Exploring a nanobody interface with bacterial ribonuclease P protein

The starting design is a nanobody that sits against the protein component of bacterial ribonuclease P, using its framework as well as its three CDR loops. None of the binders here has been made or assayed, so all structures and binding effects are predictions.

Target sequence: MVISSTTGFTLKENIKLKDKKRINYIFNNGSKKIQKVSIVFYVSSQRFRFLISFKRKLFNAVKRNSLKRRIKEFIRLNQYCLKKIDCSILIIRSPSSNGQLLKELGFLLDR

Starting nanobody: EVQLVESGGGVVQPGGSLRLSCVASRITVSSHVMAWYRQTPGNQRDWLATINSRGNTYYADSVKGRFTVSRDNAKNTVYLQMNSLRPEDTALYYCRDGYYLYWGQGTLVTVSS

A model of the two together, with the target as the first chain:
Amino acid sequence: MVISSTTGFTLKENIKLKDKKRINYIFNNGSKKIQKVSIVFYVSSQRFRFLISFKRKLFNAVKRNSLKRRIKEFIRLNQYCLKKIDCSILIIRSPSSNGQLLKELGFLLDR
Amino acid sequence: EVQLVESGGGVVQPGGSLRLSCVASRITVSSHVMAWYRQTPGNQRDWLATINSRGNTYYADSVKGRFTVSRDNAKNTVYLQMNSLRPEDTALYYCRDGYYLYWGQGTLVTVSS
């Protein structure tokens, strides 16, 4: 795998979940982790892949981009110790603090 | 507030060894994912090693076989044992908790002849 040996900290391109059939499978058959500001829909996989989505009409573009940046930063910093899942991270409420969001994202870590 | 304090840095000759320590407060290292990073001037912090709550370890290719991450739960401390040090290992070394946005202050390692 070239990505982890060449960039160190850059978020790997193949870590993003893009396959529409796989995304539909996750929503239809996956497990859910329901938390205060997020829901993670997920299935077991051989590696970690993700997508980020937002509850409709809750966030403007600035807020969505800010939250995306924070979630991607968490994943980037931890990408070598994430659960082996394909997941959709749905933000359902504005976090009251950075700490609240990051605590919930801790579910993604391979503990 | 969570606090991470790195120590053990210093000046060492190529081929030498150092052990870095990261003492944590207000979190329990044995129940968290803990990691080591390093940074040279003008560059991003590079990931080096991770230890999870089960004790499994992960390493960057650049340090695999030379560096070992471990912990002492009684002292709430994470270690980075660095062997076969090279001049390119010269950097500021940080520990970090994987759950929160907490970094230590860093400890400087200089490898020079």

Numbering is sequential along each chain, not by an antibody scheme, and residues belong to the binder unless marked as the target's. Framework residues Y37, R45, W47 and W103 cover target F9, L77 and Y80. V33 in CDR1 meets target C81 and L109, while CDR2 faces target C81, D110 and R111. CDR3 lies against the helices carrying target L77, N78, L102 and G106.

Each variant is built from and compared with the reference, the best design so far. Replacements carry forward only when a variant becomes the reference.

Q: What happens with G to E at position 98 and Y to P at position 99?

A: Computed binding goes down sharply. In the reference, the G98 backbone hydrogen-bonds to target N78, and Y99 covers target G106, L109 and R111. The variant has no reliable pose, so a poor fit of the added charge or the stiffened loop is only an inference.

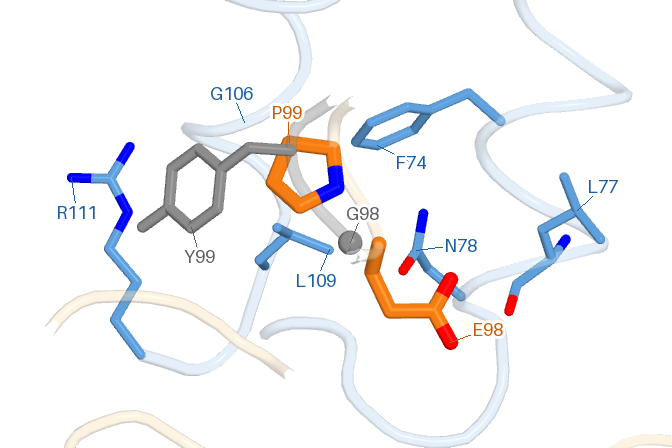
G to E at position 98 and Y to P at position 99 are laid onto the earlier pose near target N78 and L109, with old side chains gray, new ones orange and target residues blue. These views use one predicted model apiece and draw its polar contacts as dashes; the text counts only contacts that most of the models share.

Q: What about R to N at position 54 and Y to E at position 58?

A: The variant is predicted to bind worse, and its placement is uncertain. Target D110 had a salt bridge from R54 and a hydrogen bond from Y58. Removing both CDR2 partners and adding an acid nearby may make this region repulsive.

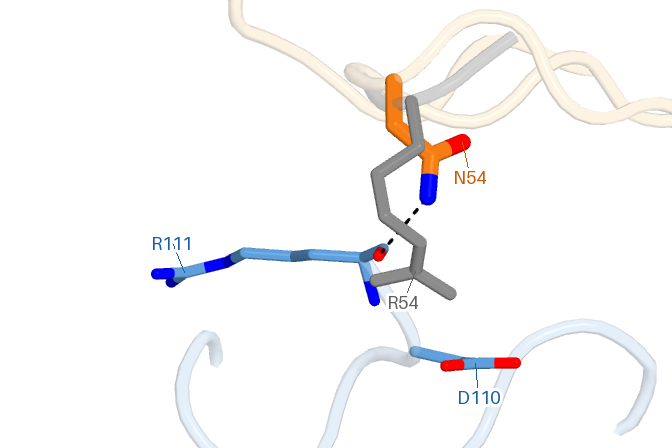
R to N at position 54 appears beside target D110 and R111.

Q: How does H to S at position 32 fare with S to D at position 53?

A: Computed binding goes up, and this variant becomes the reference. S53 only grazed target R111, whereas D53 forms a salt bridge with it. Position 32 has no steady contact either way. Elsewhere, W47 gains hydrogen bonds to target T7, while N52 and Y99 stop packing against target R111. Charge pairing is a plausible cause, though neither replacement is tested alone.

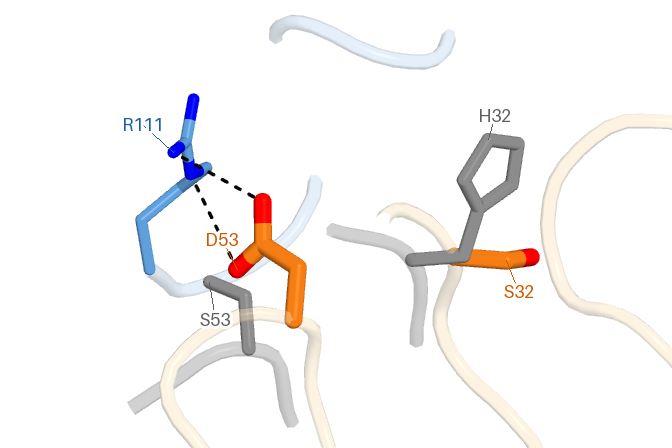
S to D at position 53 and H to S at position 32 are shown with target R111.

Q: What follows from Y to R at position 99, Y to H at position 100 and L to W at position 101?

A: The predicted effect is strongly negative, with no dependable pose. Y99 lay against target G106 and L109, Y100 hardly reached the target, and L101 nestled among target F74, L77 and L102. This largely nonpolar surface may not accommodate arginine's charge or tryptophan's bulk.

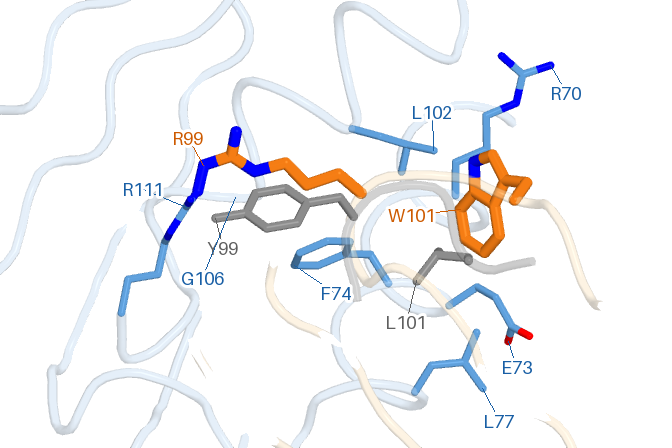
L to W at position 101 and Y to R at position 99 appear near target F74, L102 and G106.

Q: What do T to V at position 50 and R to W at position 96 do?

A: The variant scores far below the reference and cannot be placed reliably. T50 touched target C81, while R96 hydrogen-bonded to target N78 and the backbone of target L77. Tryptophan probably cannot reproduce the bonds made by arginine's long, flexible side chain.

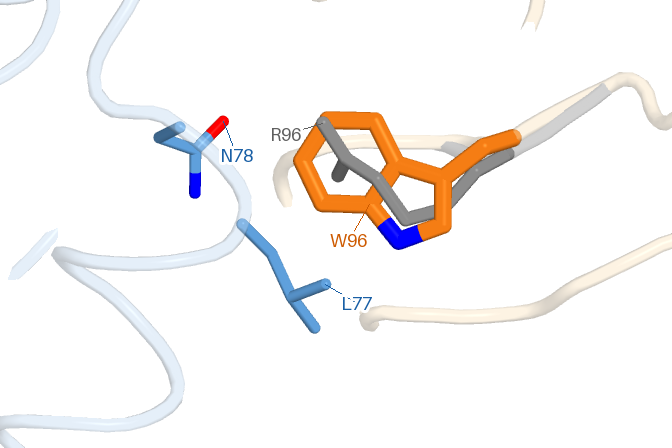
R to W at position 96 is shown with target L77 and N78.

Q: How about R to D at position 54 and Y to W at position 99?

A: Computed binding goes down steeply. In this reference R54 sits near the like charge of target R111, so an acid looks attractive, but target D110 is also nearby. Tryptophan may crowd target G106 and L109, where Y99 rested. Without a trustworthy pose, both explanations are tentative.

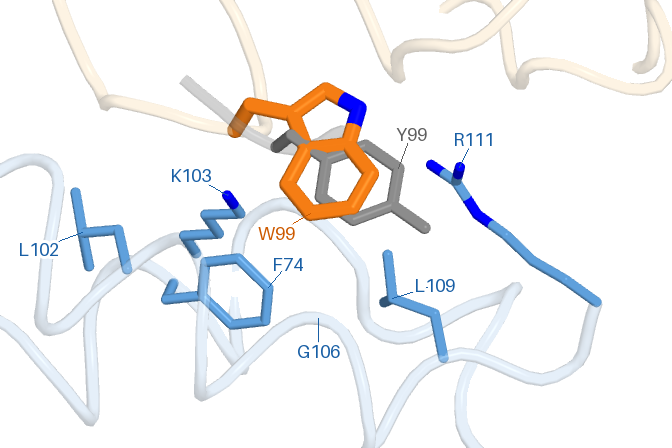
Y to W at position 99 appears near target G106 and L109.

Q: What comes of V to D at position 33 and Y to T at position 100?

A: The variant is predicted to bind far worse, and no clear pose emerges. V33 pressed against target L109, while Y100 only brushed target L102 and K103. Burying a charge against leucine is the likelier cost.

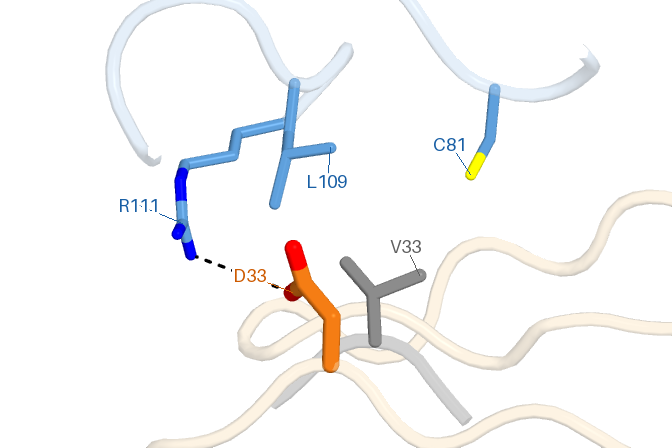
V to D at position 33 is shown with target C81, L109 and R111.

Q: What happens with Y to F at position 58, R to K at position 96 and L to M at position 101?

A: The predicted effect is large and negative, leaving the pose unresolved. Phenylalanine lacks the hydroxyl that bonded to target D110, lysine offers fewer hydrogen bonds to target L77 and N78, and methionine reshapes the side chain facing target F74 and L102. Even conservative replacements may disrupt precise contacts.

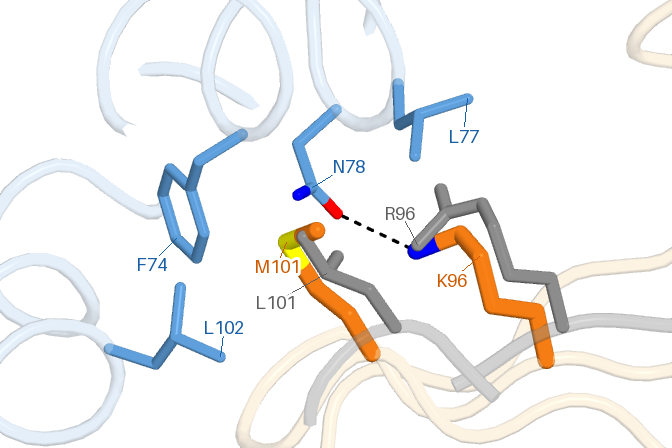
L to M at position 101 and R to K at position 96 appear near target L77, N78 and L102.

Q: What about D to S at position 53, G to A at position 98 and Y to T at position 99?

A: This variant scores above the reference and takes its place. A98 packs against target L109, where glycine had offered a backbone bond to target N78. The smaller T99 only skims the target, and S53 trades the salt bridge for a hydrogen bond to the backbone of target R111. V33, Y37 and W47 gain packing, although W47 loses its bonds to target T7. A slimmer residue at 99 may let the binder settle differently, but the replacements cannot be separated.

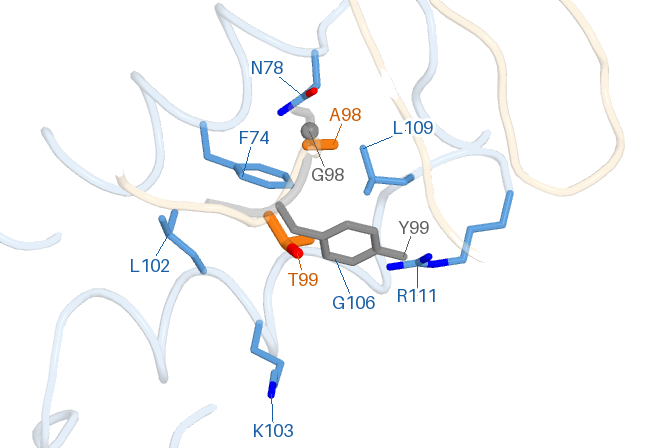
Y to T at position 99 and G to A at position 98 are shown near target N78, G106 and L109.

Q: How does S to D at position 53 fare with A to P at position 98?

A: The predicted effect is positive, making this the new reference. D53 restores the salt bridge to target R111, and the P98 ring rests against target N78 as well as L109. New hydrogen bonds join the S31 backbone to target R111 and Y37 to target N78, while R54 loses a backbone-to-backbone bond with target R111. Proline may fill space and steady CDR3, alongside any benefit from the charge pair.

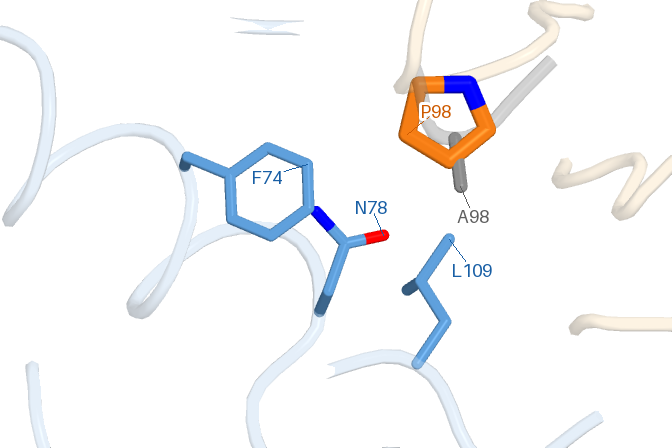
A to P at position 98 appears with target F74, N78 and L109.

Q: What follows from V to F at position 33, N to H at position 52 and T to W at position 99?

A: Computed binding goes far down, with no convincing pose. V33 touched target L109 and R111, N52 bonded to the backbone of target D110, and T99 met target K103. All three side chains grow, which suggests crowding.

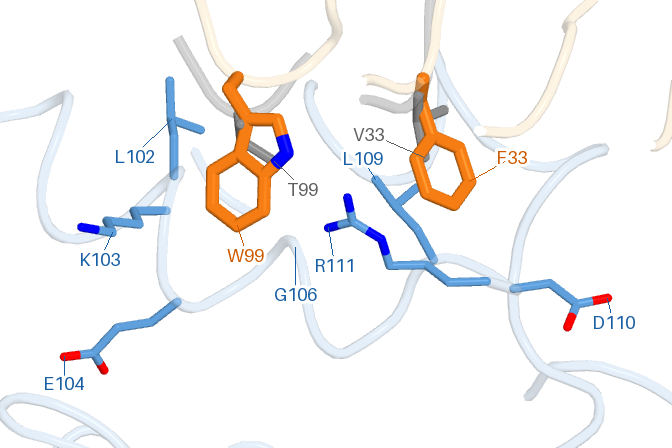
T to W at position 99 and V to F at position 33 are shown near target K103, L109 and R111.

Q: What do D to V at position 53 and R to K at position 54 do?

A: Computed binding is about level, so the reference stays. The salt bridges to target R111 and D110 disappear, but both new residues pack against target R111 and form backbone hydrogen bonds with it. These contacts appear to compensate.

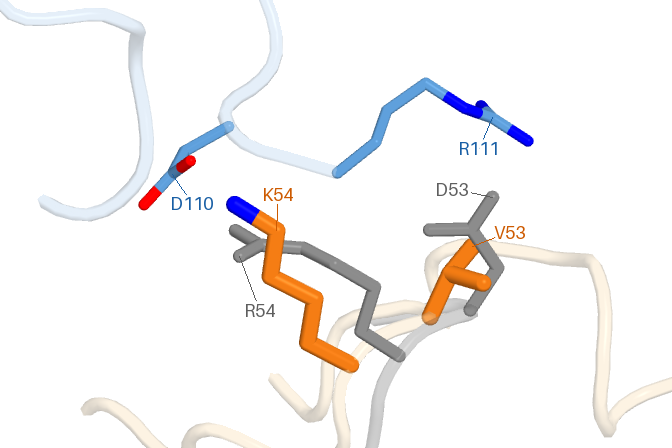
R to K at position 54 and D to V at position 53 appear beside target D110 and R111.

Q: How about P to S at position 98 and T to I at position 99?

A: The variant is predicted to bind worse. S98 hydrogen-bonds to target N78 but gives up proline's packing, and I99 only brushes target K103 and its surroundings. The pose shifts, and Y37 loses its packing against target L77 and its bond to target N78. Shape may matter more than polar bonds at position 98.

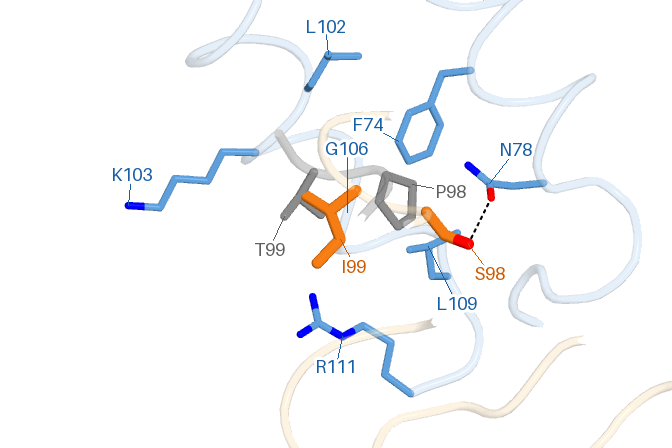
T to I at position 99 and P to S at position 98 are shown near target N78, K103 and L109.

Q: What comes of V to Y at position 33 and L to K at position 101?

A: The variant scores below the reference. Y33 adds hydrogen bonds to the target backbone from L109 to R111, but K101 scarcely reaches target N98 and L102, where leucine packed. The S31 bond to target R111, the Y37 bond to target N78 and the R54 salt bridge also vanish, apparently outweighing the gains.

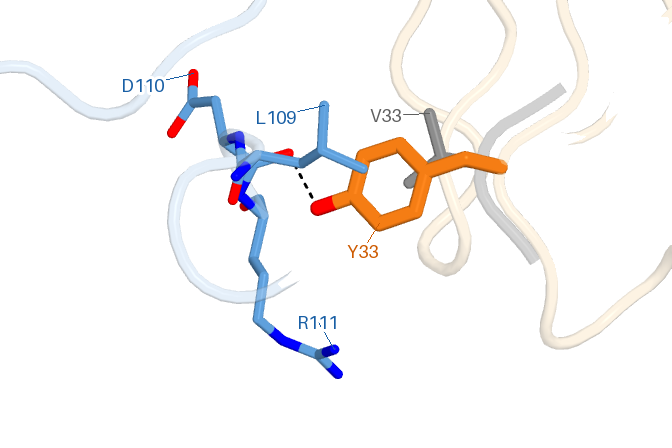
V to Y at position 33 appears with target L109, D110 and R111.

Q: What happens with V to F at position 33, Y to F at position 58 and T to L at position 99?

A: The predicted effect is strongly negative. All three keep their packing partners, but target D110 loses both the Y58 hydrogen bond and the R54 salt bridge. The same S31 and Y37 bonds break as with Y33, hinting that a ring at position 33 displaces its neighbors.

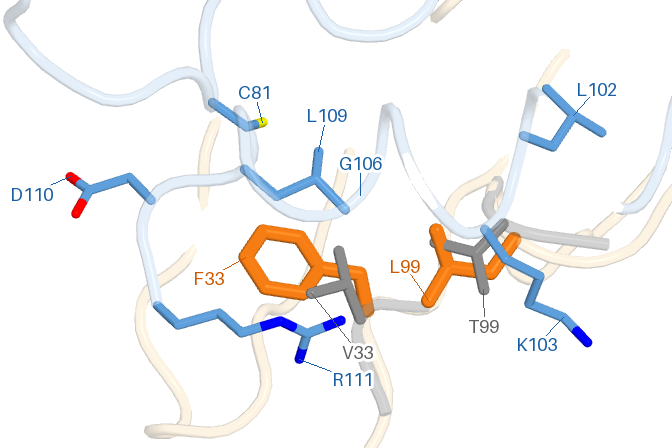
T to L at position 99 and V to F at position 33 are shown near target K103, L109 and R111.

Q: What about S to W at position 31, T to S at position 50 and Y to T at position 58?

A: Computed binding goes down by a large margin. W31 and S50 keep the earlier contacts, but the short T58 loses the bond to target D110 and hardly reaches target C81, probably the main cost. Y37 also loses its bond to the backbone of target L77, and a new salt bridge from D46 to target R76 does not rescue the variant.

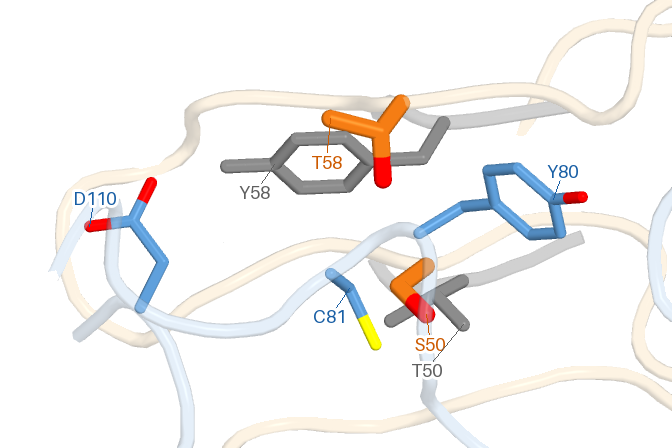
Y to T at position 58 and T to S at position 50 appear with target Y80, C81 and D110.

Q: How does T to F at position 50 fare with N to R at position 52?

A: The variant is predicted to bind far worse. F50 extends from target C81 to L109, and R52 adds a salt bridge to target D110, so their own contacts do not explain the drop. Their bulk may disturb others: R54 loses its salt bridge and its packing against target R111, and Y37 its bond to target L77.

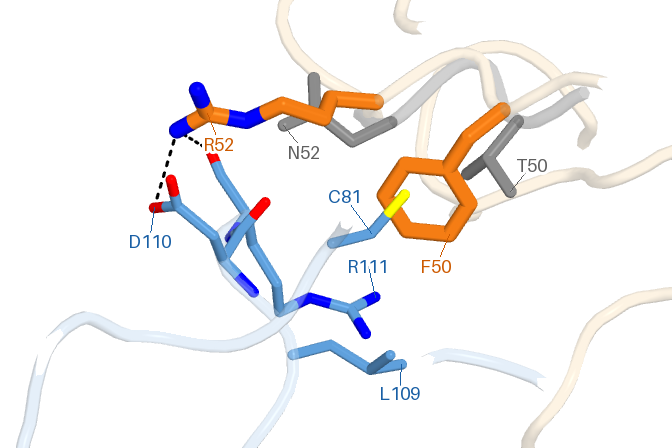
N to R at position 52 and T to F at position 50 are shown with target C81, L109, D110 and R111.

Q: What do Y to F at position 58 and P to F at position 98 do?

A: The variant scores far below the reference and has no settled pose. The hydroxyl that bonded to target D110 is gone, and phenylalanine may be too large for proline's place against target N78 and L109.

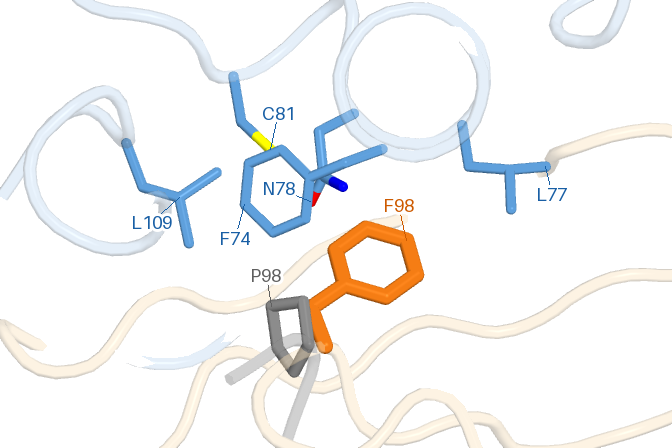
P to F at position 98 appears near target F74, N78 and L109.

The best design overall carries H to S at position 32, S to D at position 53, G to P at position 98 and Y to T at position 99. It is predicted to bind far better than the start, with a confidently modelled interface.

Final nanobody: EVQLVESGGGVVQPGGSLRLSCVASRITVSSSVMAWYRQTPGNQRDWLATINDRGNTYYADSVKGRFTVSRDNAKNTVYLQMNSLRPEDTALYYCRDPTYLYWGQGTLVTVSS

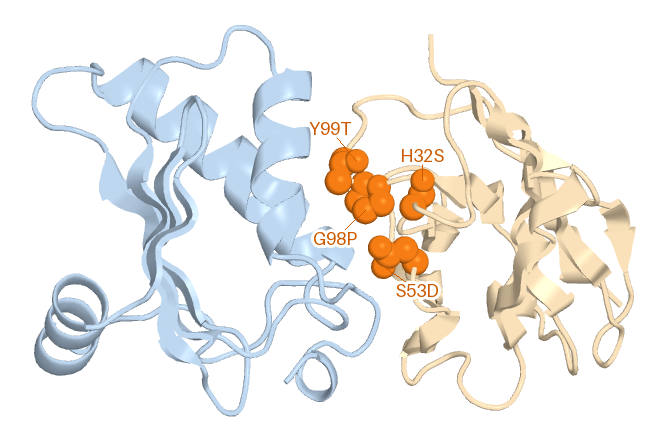
The final complex shows the target in pale blue, the binder in pale orange and side chains that differ from the start as orange spheres.

Because replacements always came in groups, what this target wants at any one position is inferred. The predictions favor compact side chains around target N78, C81 and L109, namely V33, T50 and P98, with a small T99 beside target K103 and a nonpolar L101 against target L102. Aromatic Y37 and W47, never varied, cover target L77, F9 and Y80. Target D110 is best served by N52, R54 and the hydroxyl of Y58. Target R111 pairs well with acidic D53, although V53 with K54 does about as well.

The predictions disfavor aromatic bulk at positions 33, 50 and 98, large replacements at 99, charge at 33, 98 or 101, and giving up Y58 or R96. They favor a close fit that preserves the surrounding polar bonds over larger side chains that add contacts at their neighbors' expense.